# Nanobody variants against a surface-adhesin protein E-like domain

The target is a surface-adhesin protein E-like domain-containing protein from Burkholderiaceae.

Target sequence: MRTRNIIGALVVGTSLVAAPAAQAEWIPVQNNYSFNSEHIGIDGPMRAVFVRLDKHGTQGGKRYAYVVFRWQVDCTNWTVDVLSIAKYDANGNMVDSSTAPVGYHQPIQLFPETNGDALAKRVCAISSQKDFP

Starting nanobody, numbered sequentially: EVQLVESGGGLVQPGGSLRLSCAASGRFFGVYDMGWFRQAPGQEREFVALISDSGDKTDYSDSAKGRFTISRDNAKNTVYLQMNSLKPEDTGVYFCAAQADFLDRFSYWGQGTQVTVSS

Every structure here is modelled, and every verdict on binding is a prediction drawn from the computed interface, not a measurement.

## Phe102Trp/Asp104Thr

Q: What does Phe102Trp/Asp104Thr do to the binder's CDR3?

A: The predicted effect is negative. In the parent, the best design so far, Phe102 nestles among the target's Tyr33, Trp71, Val80, Val82, Ile108 and Leu110, while Asp104 hydrogen-bonds to target Asn115. The variant cannot be placed reliably, so neither change can be singled out.

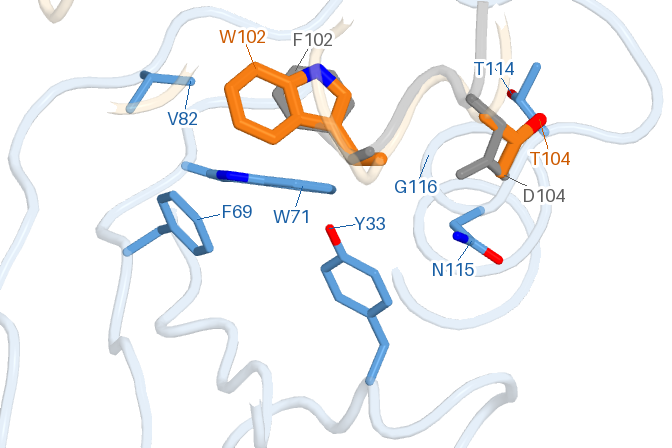
Phe102Trp/Asp104Thr near target Tyr33, Trp71 and Asn115, with old side chains gray, new ones orange and target residues blue. Here and below, any dashes link polar atoms that lie close in one sampled model; the discussion ignores those that don't recur across predictions.

## Phe102Leu/Ser107Lys

Q: How does Phe102Leu/Ser107Lys fare?

A: It is predicted to bind worse, and its placement is uncertain. Leucine may fill that hydrophobic pocket less well than a ring, but lysine also adds charge where the binder's Ser107 only grazed target Phe111.

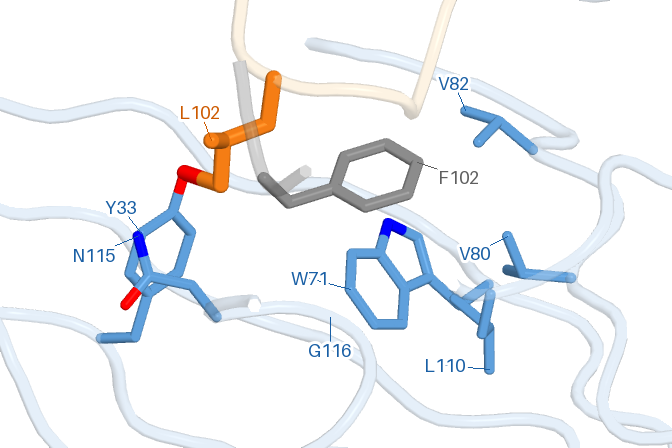
Phe102Leu beside target Tyr33, Trp71 and Val82.

## Arg27Gln

Q: What happens with Arg27Gln in CDR1?

A: Predicted affinity is essentially unchanged, so the parent stays. Arginine's salt bridge to target Asp81 and contacts with Ala100 and Tyr104 give way to glutamine resting against Pro101. New CDR3 contacts with target Ile108 and Thr114 may compensate.

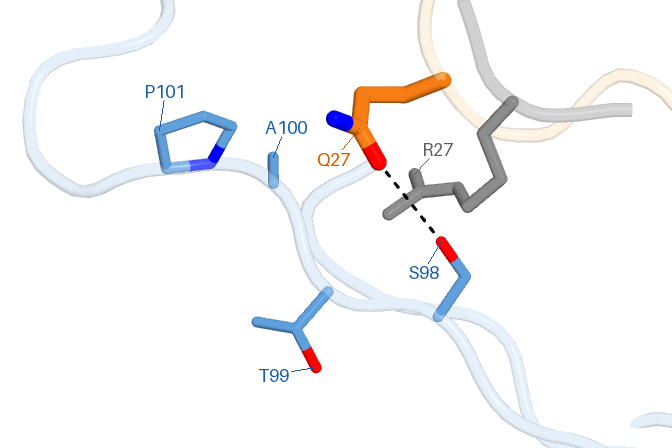
Arg27Gln near target Ala100 and Pro101, with the old binder laid onto the new pose.

## Ser54Asn/Phe102Leu

Q: What if Phe102Leu comes with Ser54Asn in CDR2?

A: The variant is a poorer predicted binder, with no dependable model of the complex. Ser54 only brushed the target's Thr58, Gln59 and Lys87. Suspicion falls on the recurring leucine, though it is never tested alone.

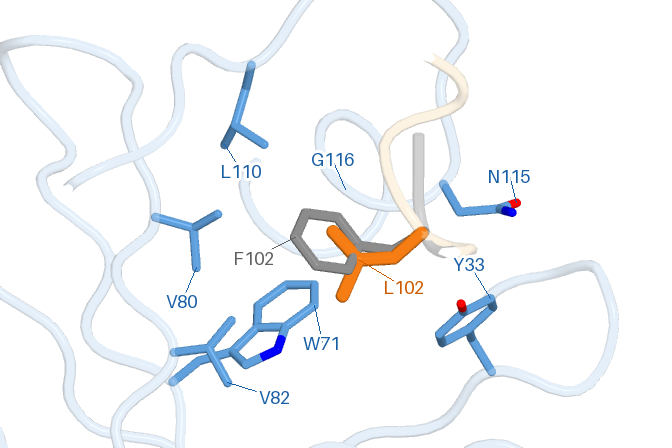
Phe102Leu amid target Trp71, Val80 and Leu110.

## Asp104Asn

Q: What comes of removing a CDR3 charge with Asp104Asn?

A: Predicted affinity increases, and this variant becomes the parent. Aspartate hydrogen-bonded to target Asn115; asparagine bonds to that residue's backbone and also lies against Thr114. A neutral amide, able to donate hydrogen bonds as well as accept them, may suit this spot.

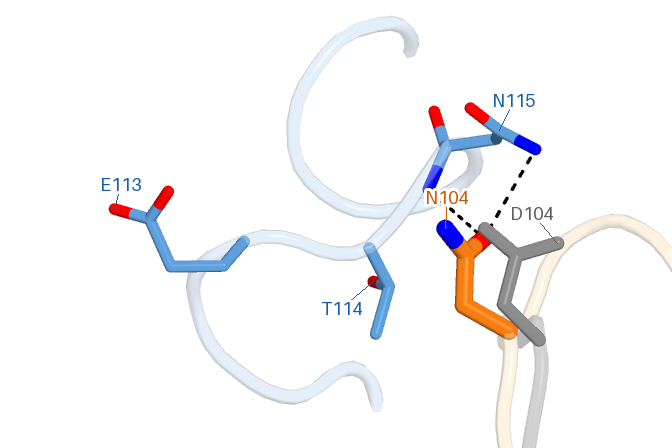
Asp104Asn beside target Glu113, Thr114 and Asn115.

## Asp101Val/Phe102Trp

Q: Where does Asp101Val/Phe102Trp take the design?

A: The predicted effect is positive, and both changes carry forward. Valine trades aspartate's contacts with target Tyr33, Leu53 and Asn115 for a backbone hydrogen bond to Tyr33. Tryptophan keeps the backbone pairing with target Asn115 and Gly116 and newly reaches Phe69, plausibly filling the pocket more fully. The binder's Tyr32 also engages target Gln106 and Ile108, although some contacts elsewhere lapse. The credit belongs to the pair.

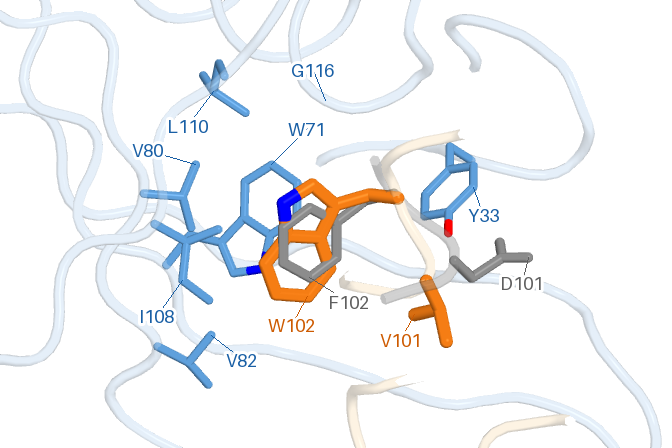
Asp101Val/Phe102Trp with target Tyr33, Trp71 and Ile108.

## Lys57Ser/Trp102Phe

Q: And Lys57Ser/Trp102Phe?

A: Predicted affinity decreases. At binder position 57, in CDR2, neither residue holds a lasting contact. Phenylalanine touches target Leu110 but gives up Phe69, making the smaller ring the likelier, though unproven, cause.

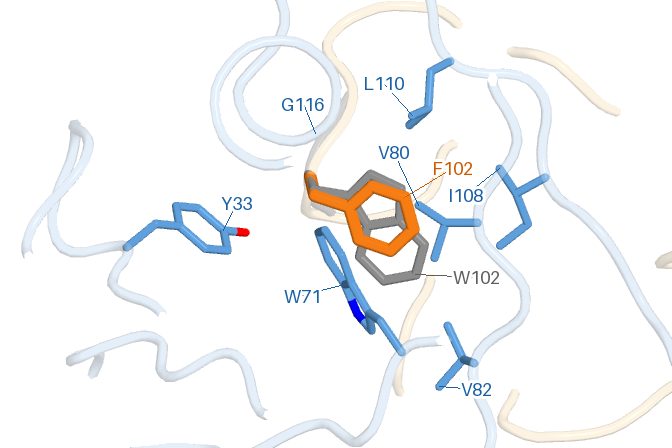
Trp102Phe among target Tyr33, Trp71 and Leu110.

## Arg27Tyr/Phe28Leu

Q: How does CDR1 respond to Arg27Tyr/Phe28Leu?

A: This variant is predicted to bind worse. Tyrosine keeps arginine's contacts with target Ala100, Pro101 and Tyr104, but hydrogen-bonds to Val82 instead of Thr99 and Gln106. Leucine still meets target Val82 and Ile85, yet loses phenylalanine's reach to Ser98, Thr99 and Ala100. Either change could be responsible.

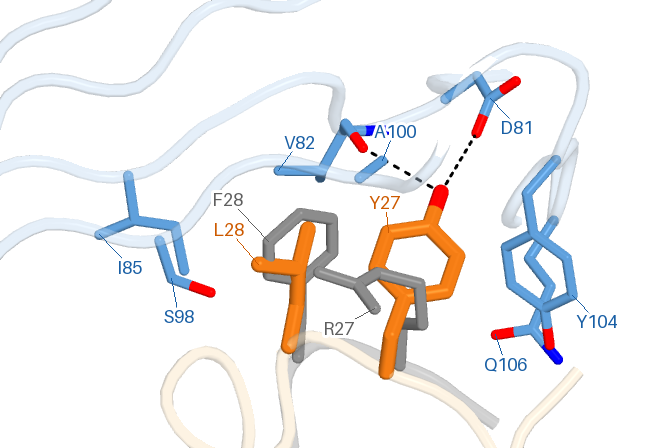
Arg27Tyr/Phe28Leu near target Val82, Ile85 and Tyr104.

## Gly30Asp

Q: What does Gly30Asp bring to CDR1?

A: It yields a better predicted binder and the new parent. Glycine made no stable contact, whereas aspartate forms a salt bridge with target Lys87, which apparently outweighs repulsion from target Asp96 nearby. The binder's Phe28 and Asp56 also gain contacts with target Ser84 and Thr58, respectively.

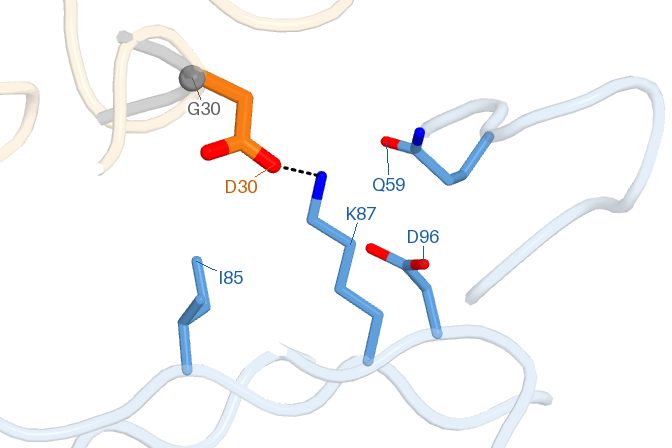
Gly30Asp near target Lys87 and Asp96.

## Asp33Leu

Q: Does Asp33Leu, also in CDR1, matter?

A: The predicted effect is neutral, and the change is not kept. Neither side chain steadily touches the target. Elsewhere, the binder's Asn104 regains contact with target Thr114, while a few other contacts fade.

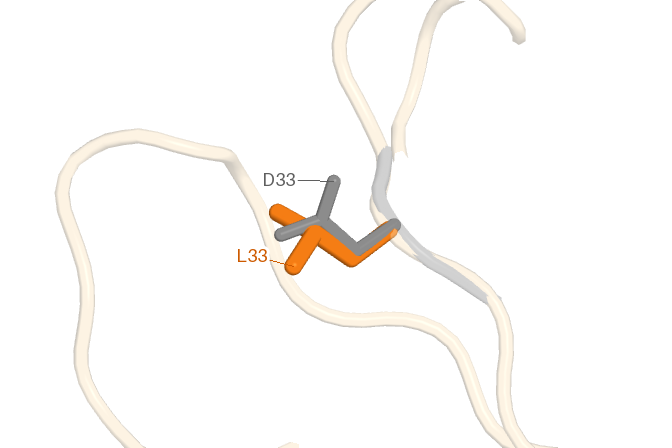
Asp33Leu, with no target residue close enough to draw.

## Ala100Tyr

Q: What follows from Ala100Tyr in CDR3?

A: Predicted affinity decreases sharply, and no trustworthy binding arrangement emerges. The binder's alanine sat against target Ile108, so there is probably too little room for a bulky ring.

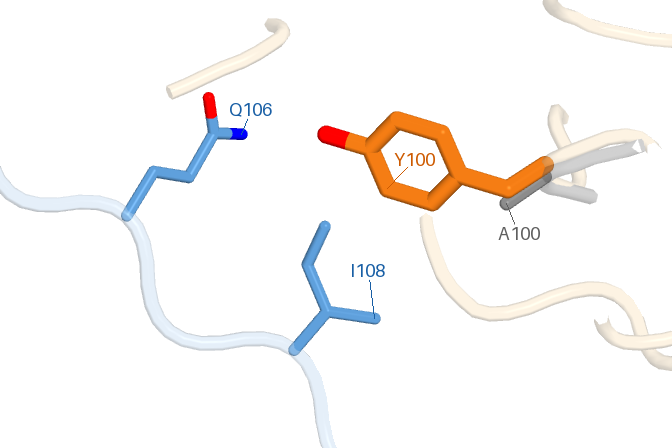
Ala100Tyr beside target Gln106 and Ile108.

## Phe28Leu/Trp102Phe

Q: What about shrinking both aromatics with Phe28Leu/Trp102Phe?

A: The predicted effect is negative. Leu28 keeps contact with the target's Val82, Ser98 and Thr99 but loses Leu83, Ser84, Ile85 and Ala100. Phe102 again exchanges target Phe69 for Leu110, and hydrogen bonds from CDR1 to target Ser98 and Gln106 disappear. Thinner hydrophobic contact is a plausible cause, at either site or both.

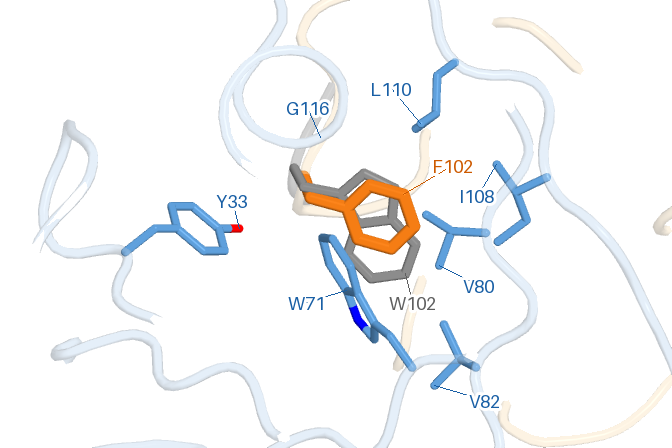
Trp102Phe with target Trp71, Val82 and Leu110.

## Asp33Leu/Asp53Glu

Q: What if Asp33Leu is joined by Asp53Glu in CDR2?

A: The variant is predicted to bind better, and both changes are kept. Leu33 still has no steady partner. Glutamate preserves the salt bridge to target Lys55 and lays its longer side chain against that lysine. Since Asp33Leu alone was neutral on the same parent, Asp53Glu probably drives the gain.

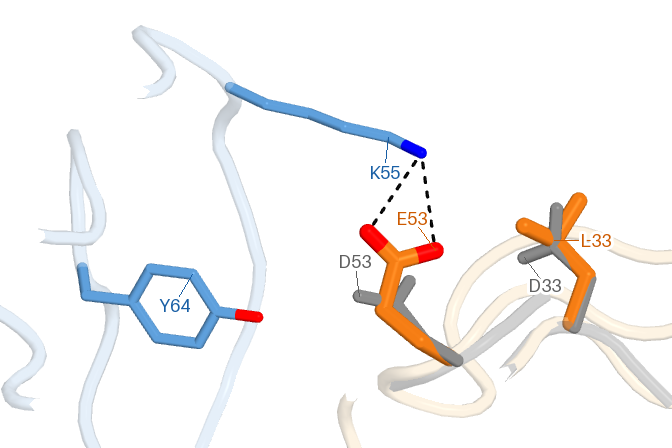
Asp33Leu/Asp53Glu, with target Lys55 and Tyr64.

## Trp102Phe/Asn104Asp

Q: What happens when Trp102Phe/Asn104Asp restores two starting residues?

A: Predicted affinity holds about level, and the parent stays. Phenylalanine loses target Phe69 and Val82 but gains Leu110, while aspartate touches Thr114 as asparagine did. The binder's Val31 and Ser107 pick up target Val82 and Phe111, respectively, perhaps offsetting the losses. The preferences at 102 and 104 seem to depend on context.

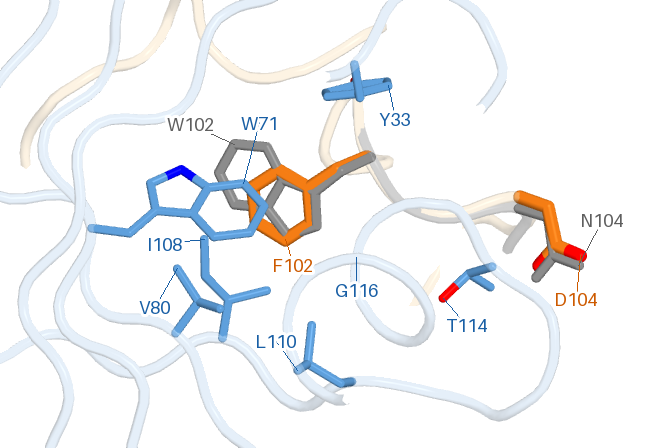
Trp102Phe/Asn104Asp near target Trp71, Leu110 and Thr114.

## Val101Asp/Trp102Phe

Q: How does the reversal Val101Asp/Trp102Phe compare?

A: It is a far poorer predicted binder, with no reliable placement. In the parent, the backbones of both residues hydrogen-bond to target Tyr33. Phenylalanine was just tolerated, which casts suspicion on Asp101. Yet the starting design carried this very pair, and the contacts do not explain the size of the drop.

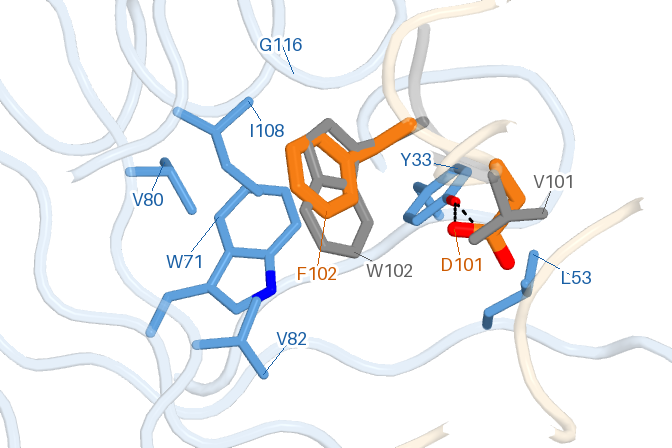
Val101Asp/Trp102Phe near target Tyr33, Leu53 and Trp71.

## Asp30Ile/Glu53Trp

Q: What is the result of Asp30Ile/Glu53Trp?

A: The variant is predicted to bind far worse, and the complex cannot be modelled with confidence. Hydrophobic side chains replace the acids that paired with target Lys87 and Lys55. Losing those salt bridges is a likely cause, though tryptophan's bulk may contribute.

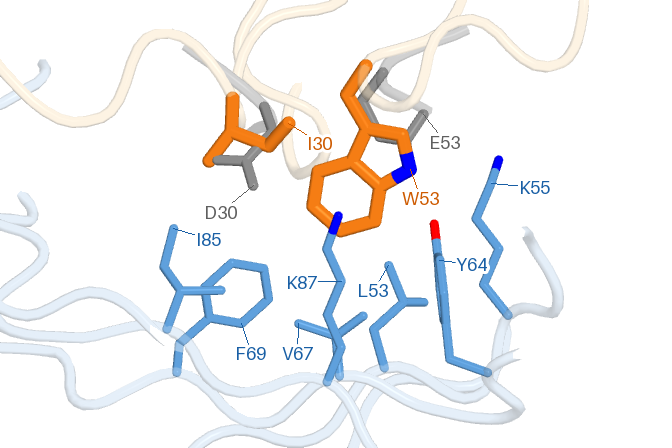
Asp30Ile/Glu53Trp near target Lys55, Tyr64 and Lys87.

## The resulting design

The best design carries Gly30Asp/Asp33Leu/Asp53Glu/Asp101Val/Phe102Trp/Asp104Asn. It is predicted to bind far better than the start, with a confidently modelled interface.

Final sequence: EVQLVESGGGLVQPGGSLRLSCAASGRFFDVYLMGWFRQAPGQEREFVALISESGDKTDYSDSAKGRFTISRDNAKNTVYLQMNSLKPEDTGVYFCAAQAVWLNRFSYWGQGTQVTVSS

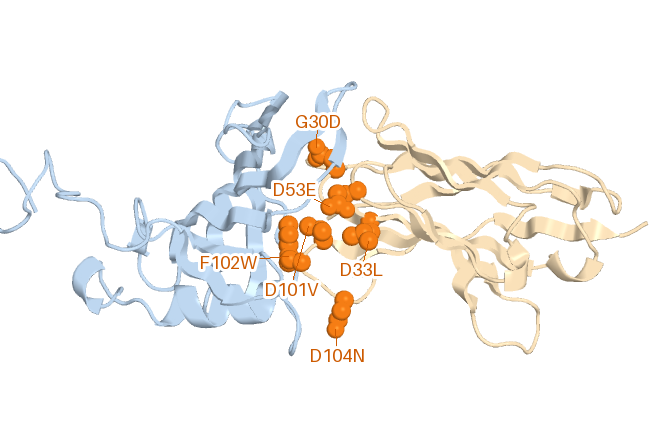
The final complex, with the target pale blue, the binder pale orange and side chains that differ from the start as orange spheres.

## What this target wants

The predictions favor an aromatic at binder position 102, in the pocket lined by target Tyr33, Trp71, Val80 and Ile108, with its backbone paired to Asn115 and Gly116. Tryptophan also reaches target Phe69, though phenylalanine can suffice. Around it, they favor a small residue at 100, valine at 101 alongside the tryptophan and, less firmly, asparagine at 104.

Outside CDR3, they favor the binder's Phe28 spread over target Val82 to Ile85, aspartate at 30 facing target Lys87, and glutamate at 53 facing target Lys55. The binder's Arg27 touches the target extensively, although glutamine was tolerated early on, and position 33 appears permissive.

They argue against a bulky ring at binder position 100 and against replacing both lysine-facing acids with hydrophobic residues. Leucine at 28 or 102 also looks unfavorable, though each was tried only alongside another change.